# Nanobody mutations at a helical face of a Ner domain protein

The target was a Ner winged helix-turn-helix DNA-binding domain-containing protein from Candidatus Competibacteraceae. Its site was a mostly helical surface with a short stretch of loop, and the binder was a 123-residue nanobody.

Target sequence: MTTEPHSKNTNSRALWIKHQLERLGTSYAQIAREEGVSRQAVNKAVYAPYPKMERAIAKRLGLTAREIWPERYP

Starting nanobody: QVQLQESGGGLVQAGGSLRLSCTASGRTSSIVYAGWFRQAPGKEREFVATVLRRTGLTDYADSVKGRFTISRDNAKNTVYLQMNSLKPEDTAVYYCAAVGGVRGRIAEDFDYWGQGTQVTVSS

Folding the sequences together gives this model.
């Protein structure tokens, strides 16, 4: 078993999230403006636990944070 | 604890259509994301299409967009792949796959797999 710096799961999911937000007419930058944070803060939630921004992203996708990141919500 | 069973494969002429089905049993409530991969002889398993169980949001490989449609019937724990305008290059074993969270297009990120069903498209 080999551990990578970024798991294939994390990278593949990151692309999926970005694509779905774009299809819905939004973006990390737009979410950041709406939430009053930097674009980098929104992006960080994709790769590391950040419950507030996880919920913000999930809300725009019509999902729960647990559905996107089940490993973070045991 | 999830078992997947594909059906609907077969031999079809180019330009024809087939509909694949994948029925899940066991702890099916754990499934969030499901889809289809395919593998032609001598090639790696290739992403075809996925669907989110709850919302119906879909994702498709560029090579099948406009020709294939993935859908699901949650009451039957079943995912479908409608394949239209089939081409010889669509010939492959088609595998159903599922997992308990959002993933992308990488086969290694899926936890549950069916045995596969052969689709052969003749010219």
């Amino acid at each position: 078993m080999t551990t990578e710096p970024h798991s294939k799961n994390t990278n593949s999911r990151a692309l999926w999230i970005k694509h779905q937000l774009e299809r819905l007419g939004t973006s990390y930058a737009q979410i950041a403006r709406e939430e009053g944070v930097s674009r980098q803060a929104v992006n960080k939630a994709v790769y590391a636990p950040y419950p507030k921004m996880e919920r913000a992203i999930a809300k725009r996708l019509g999902l729960t944070a647990r559905e996107i990141w089940p490993e973070r919500y045991p | 604890q999830v078992q997947l069973q594909e059906s609907g494969g077969g031999l079809v002429q180019a330009g024809g259509s087939l509909r694949l089905s994948c029925t899940a049993s066991g702890r099916t409530s754990s499934i969030v994301y499901a889809g289809w991969f395919r593998q032609a002889p001598g090639k790696e398993r290739e992403f075809v299409a996925t669907v989110l169980r709850r919302t119906g949001l879909t994702d498709y490989a560029d090579s099948v967009k406009g020709r294939f449609t993935i859908s699901r019937d949650n009451a039957k724990n079943t995912v479908y792949l409608q394949m239209n305008s089939l081409k010889p290059e669509d010939t492959a074993v088609y595998y159903c796959a599922a997992v308990g969270g959002v993933r992308g297009r990488i086969a290694e990120d899926f936890d549950y797999w069916g045995q596969g069903t052969q689709v052969t498209v003749s010219s």

Nothing here was measured; all structures and effects were computed predictions. Residues are numbered sequentially along each chain, without an antibody numbering scheme. Each design added one binder mutation to the running best, initially the starting nanobody, and mutations were kept only where stated.

## CDR2 and the target loop

Carrying arginine in place of Leu52, the binder was predicted to attach less firmly. The leucine had rested against target Trp16 and Leu63, whereas the mutant could not be placed reliably. A charged group probably suited this hydrophobic patch poorly.

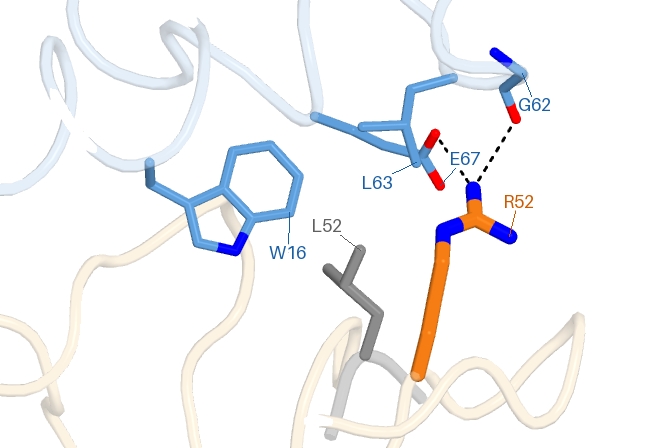
Arginine (orange) in place of binder Leu52 (gray), with target Trp16, Gly62, Leu63 and Glu67 (blue). Throughout, dashed lines are the polar contacts of just the one model drawn; the text goes by what most predictions agree on, which may be fewer bonds.

Computationally, the binder with lysine in place of Arg54 bound more favorably than the running best. The arginine had formed a salt bridge with target Glu67 and a hydrogen bond to the backbone of target Gly62. Lysine kept the bridge, gave up the hydrogen bond and lay against target Leu63, suggesting that a slimmer cation fitted better. Lys54 was carried forward.

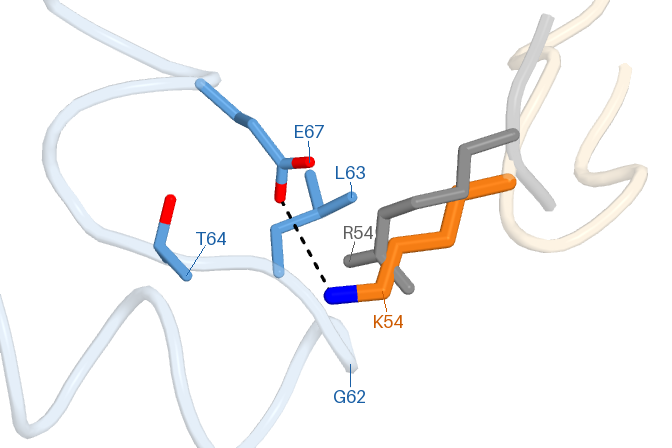
Lysine in place of binder Arg54, with target Gly62, Leu63 and Glu67.

## CDR1 and CDR3 near target Glu67 and Ser12

Histidine in place of Val32 on the binder sent predicted binding sharply down. This CDR1 valine had leaned on target Glu67, and no dependable complex emerged with histidine, whose ring may have been too bulky.

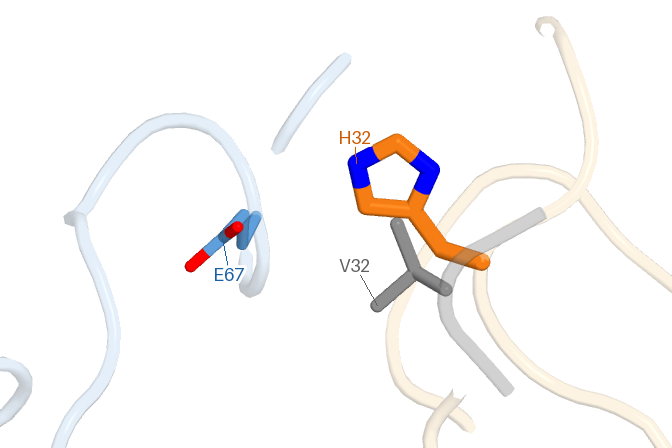
Histidine in place of binder Val32, with target Glu67.

Given lysine in place of Arg105, the design was expected to fall far short of the running best. This CDR3 arginine had hydrogen-bonded to target Ser12 through its backbone, and the mutant's placement was uncertain. Lysine offers the same backbone and charge, so the contact did not explain the loss.

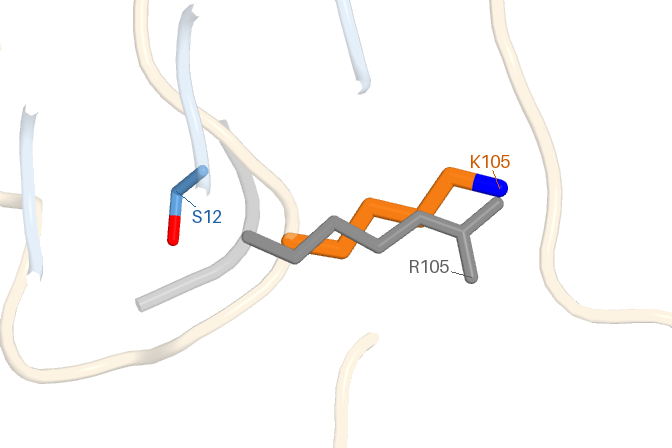
Lysine in place of binder Arg105, with target Ser12.

With proline in place of Gly100 in CDR3, the modelled complex seemed more loosely bound. Glycine had only grazed target Glu67 and Pro70, and proline grazed Pro70 alone. With so little contact at stake, the cost may have come from restricting the loop's backbone.

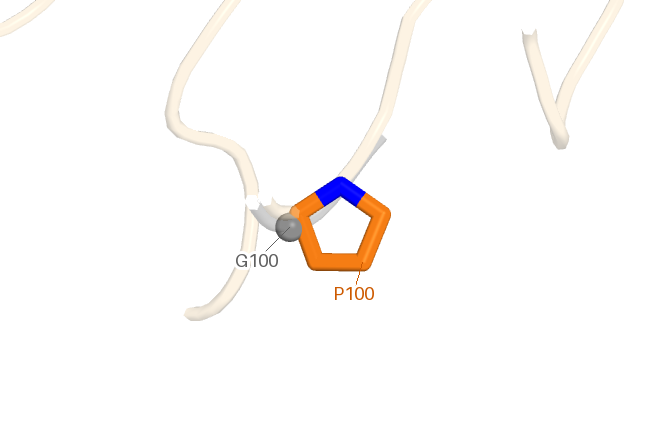
Proline in place of binder Gly100.

## The target helix bearing Trp16

The predicted effect on affinity of leucine in place of Thr58 was strongly detrimental. The backbone of this CDR2 threonine had hydrogen-bonded to target Gln20 and Arg23, while the mutant found no convincing binding position. A small polar side chain may have helped align that backbone.

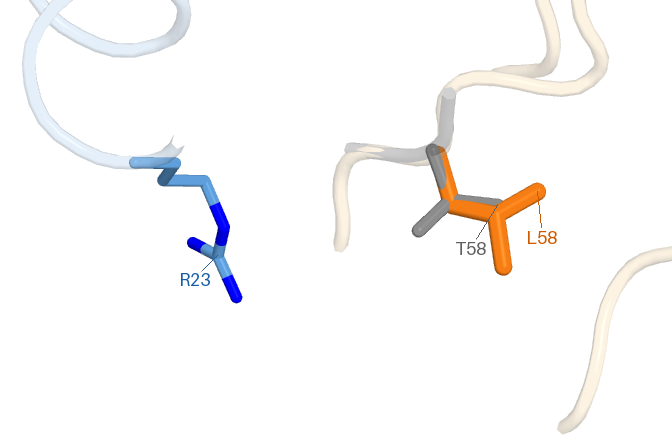
Leucine in place of binder Thr58, with target Arg23.

Carrying alanine in place of Val102, the binder was predicted to hold the target less firmly. Valine had nestled among target Arg13, Trp16 and Ile68; alanine reached only Trp16, although the backbone-to-backbone hydrogen bond with target Glu67 survived. Elsewhere, binder Arg103 and Asp109 gained hydrogen bonds while binder Thr58 and Arg105 lost some. The reduced nonpolar contact was a likely cause of the decline.

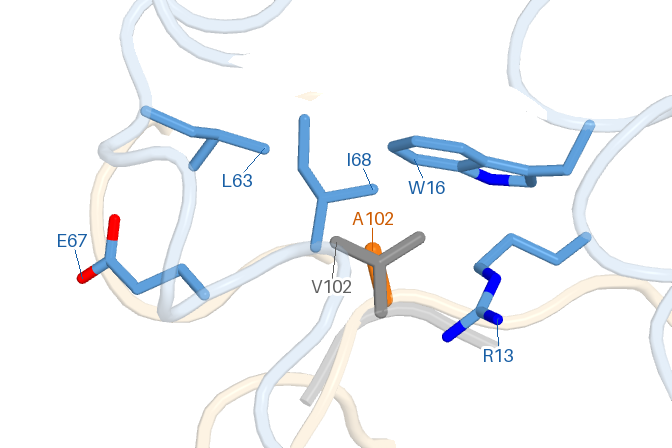
Alanine in place of binder Val102, with target Arg13, Trp16, Glu67 and Ile68.

Computationally, the binder with asparagine in place of Gly104 bound much less favorably than the running best. Glycine had skimmed target Ser12, Arg13 and Trp16, and the mutant yielded no trustworthy arrangement. There may have been little room for a side chain so near the helix.

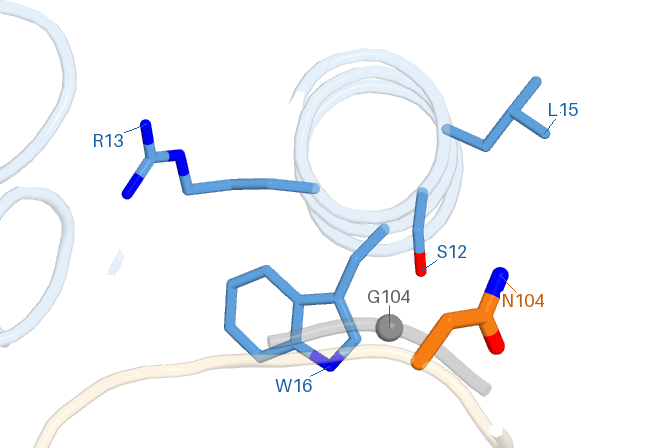
Asparagine in place of binder Gly104, with target Ser12, Arg13 and Trp16.

Phenylalanine in place of Leu57 in CDR2 brought predicted binding down. Leucine had touched target Leu24, and the aromatic ring reached target Trp16 and Gln20 as well. The broader contact did not account for the poorer result.

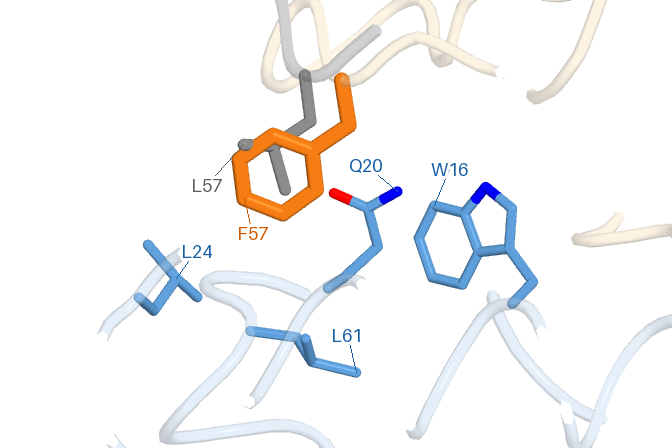
Phenylalanine in place of binder Leu57, with target Trp16, Gln20 and Leu24.

Given histidine in place of Arg103 in CDR3, the design was expected to trail the running best by a wide margin. The arginine had sat close to target Arg13, so removing its charge might have eased a repulsion. Yet the mutant could not be positioned with confidence, a result that this contact left unexplained.

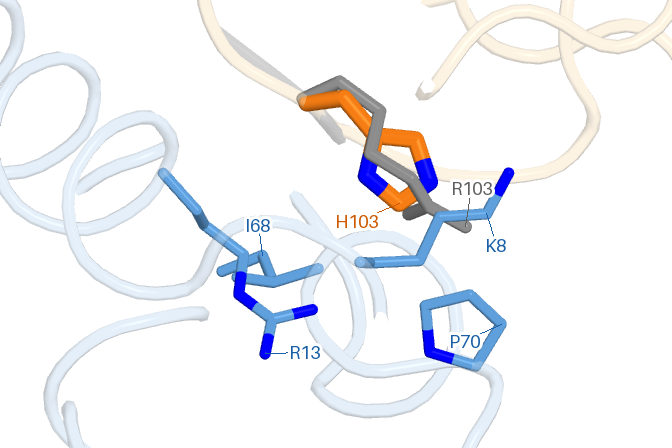
Histidine in place of binder Arg103, with target Lys8, Arg13, Ile68 and Pro70.

## Target Lys8, Ser12 and the Glu67 region

With glycine in place of Ile106 in CDR3, the modelled complex seemed far more loosely bound. Isoleucine had lain against target Lys8 and Ser12, and without it the binding geometry was unresolved. Both the missing side chain and added loop flexibility could have contributed.

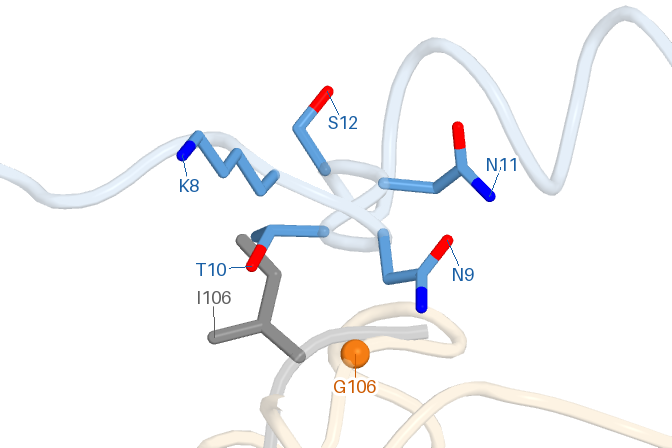
Glycine in place of binder Ile106, with target Lys8, Asn9 and Ser12.

The computed effect on affinity of histidine in place of Lys54 was severely detrimental. The binder's lysine had paired with target Glu67 and contacted target Leu63, but histidine gave no reliable complex. Being shorter than lysine or arginine and mostly uncharged, it probably could not sustain the salt bridge that both had made.

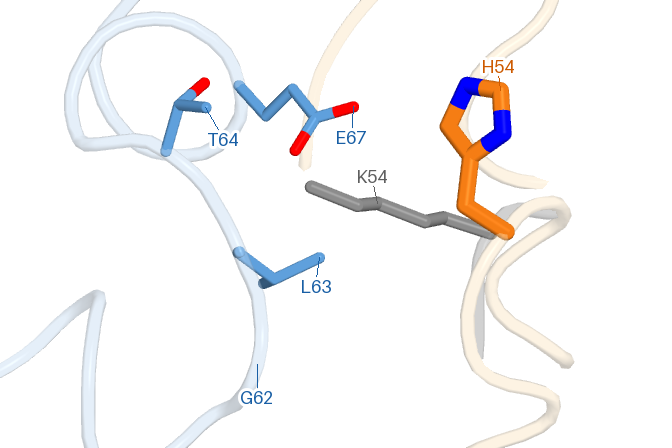
Histidine in place of binder Lys54, with target Leu63 and Glu67.

Carrying tyrosine in place of Val102, the binder was predicted to attach far less firmly. Valine had fitted among target Arg13, Trp16 and Ile68, whereas no credible fit was found for the mutant. Together with the alanine result, this suggested a space that alanine underfilled and tyrosine overfilled.

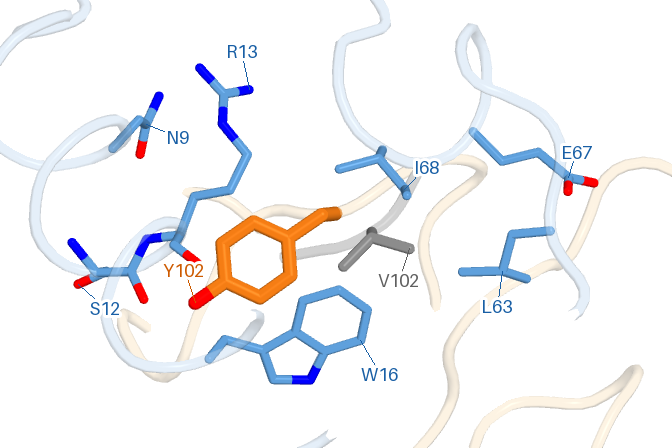
Tyrosine in place of binder Val102, with target Arg13, Trp16 and Ile68.

Computationally, the binder with leucine in place of Ile106 bound far more favorably than the running best. Leucine met target Lys8 and Ser12 just as isoleucine had, and binder Glu108 gained a hydrogen bond to target Asn9. Moving the side-chain branch while preserving the bulk that glycine lacked may have let CDR3 settle better against the helix. Leu106 was carried forward alongside Lys54.

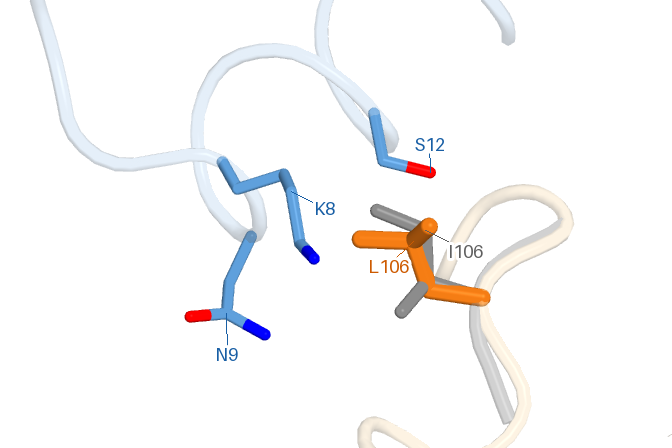
Leucine in place of binder Ile106, with target Lys8, Asn9 and Ser12.

## The CDR1 and CDR2 side of the interface

Phenylalanine in place of Leu57, now on the binder containing Leu106, sent predicted binding steeply down. The ring again extended contact from target Leu24 to Trp16 and Gln20, and binder Gly104 and Asp109 gained hydrogen bonds to target Ser12. However, binder Thr55 left target Gly62, and the hydrogen bonds from binder Thr58 to target Gln20 and from binder Glu108 to target Asn9 disappeared. The larger ring may have shifted how the whole nanobody sat.

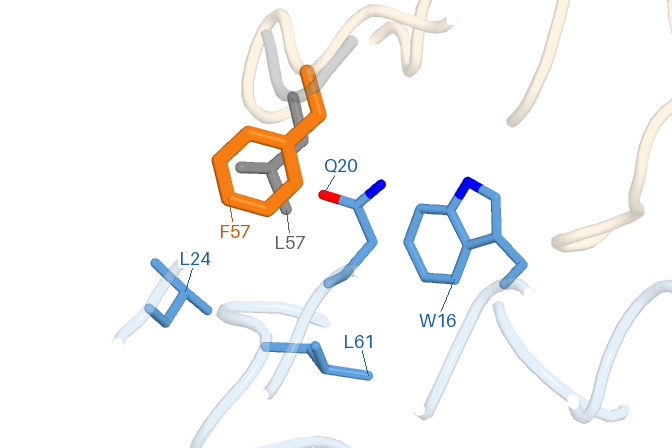
Phenylalanine in place of binder Leu57, with target Trp16, Gln20, Leu24 and Leu61.

Given glutamate in place of Thr58, the binder was expected to fall short of the running best. The backbone hydrogen bonds to target Gln20 and Arg23 persisted, and binder Leu57 gained contact with Gln20, so the contacts offered no clear cause. As with leucine, a side chain larger than threonine may have been unwelcome.

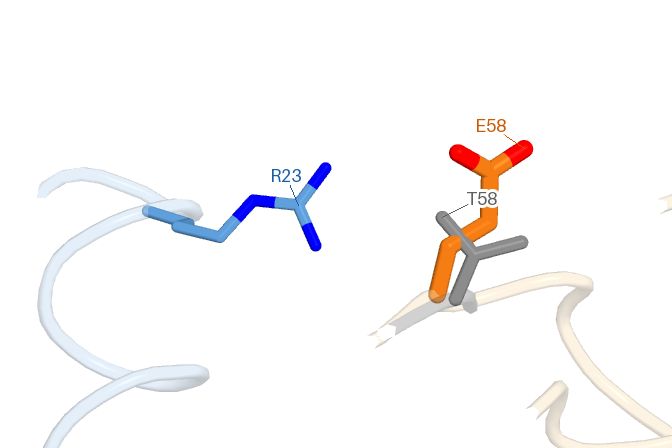
Glutamate in place of binder Thr58, with target Arg23.

With aspartate in place of Val32, the modelled complex seemed much more loosely bound. The binder's valine had adjoined target Glu67, and the mutant had no well-defined placement. Repulsion between carboxylates was plausible, although the similar result with histidine pointed to a broader preference for a compact nonpolar residue.

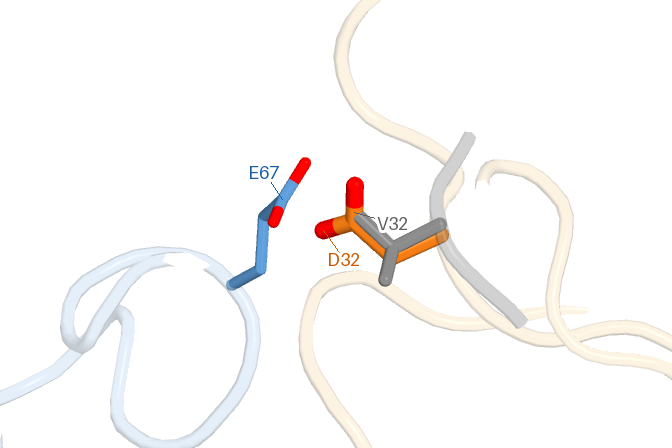
Aspartate in place of binder Val32, with target Glu67.

The predicted effect on affinity of isoleucine in place of Leu52 in CDR2 was beneficial. Isoleucine preserved the contacts with target Trp16 and Leu63, while binder Thr55 gained contact with Leu63 and binder Leu57 parted from target Leu24. Unlike arginine, it kept the position hydrophobic, and its shape may have seated CDR2 better against the target loop. Ile52 was kept.

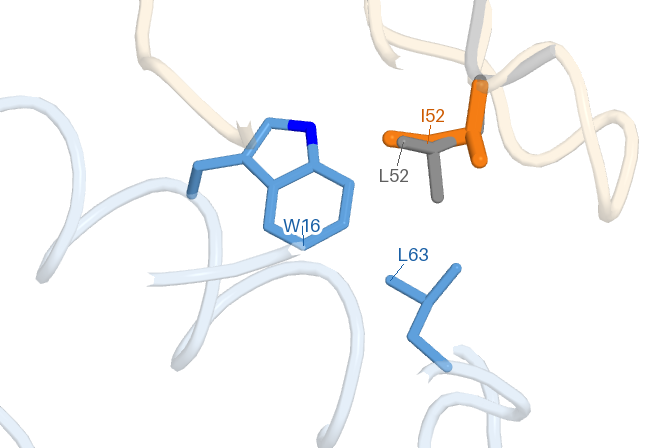
Isoleucine in place of binder Leu52, with target Trp16 and Leu63.

## The whole interface

The best design overall combined Ile52, Lys54 and Leu106. It was predicted to bind far better than the starting nanobody, and its interface was modelled with confidence.

Final sequence: QVQLQESGGGLVQAGGSLRLSCTASGRTSSIVYAGWFRQAPGKEREFVATVIRKTGLTDYADSVKGRFTISRDNAKNTVYLQMNSLKPEDTAVYYCAAVGGVRGRLAEDFDYWGQGTQVTVSS

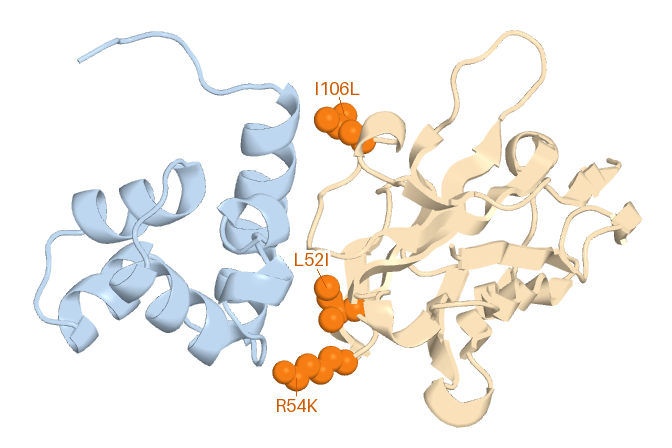
The final complex, with the target pale blue, the binder pale orange and binder Ile52, Lys54 and Leu106 as orange spheres.

The predictions favored a hydrophobic center around target Trp16, Leu63 and Ile68, with isoleucine at binder position 52 and valine at 102. Binder Tyr33 also contacted Trp16 but was never varied. Beside target Glu67, they favored a long cation at binder position 54, preferably lysine, and a small nonpolar side chain at 32. At target Lys8, Asn9 and Ser12, they favored binder Leu106, accompanied by polar contacts from binder Glu108 and Asp109. Binder Thr58 and Arg105 supplied backbone hydrogen bonds and were best left unchanged, as was Arg103.

On the binder, the predictions disfavored arginine at 52, rings at 32, 54, 57 and 102, an acid at 32, smaller side chains at 102 and 106, and the tested replacements of Gly100 and Gly104. Every predicted gain came from adjusting shape while preserving chemistry at an existing side-chain contact, although lysine at 105 showed that a conservative mutation could also be costly.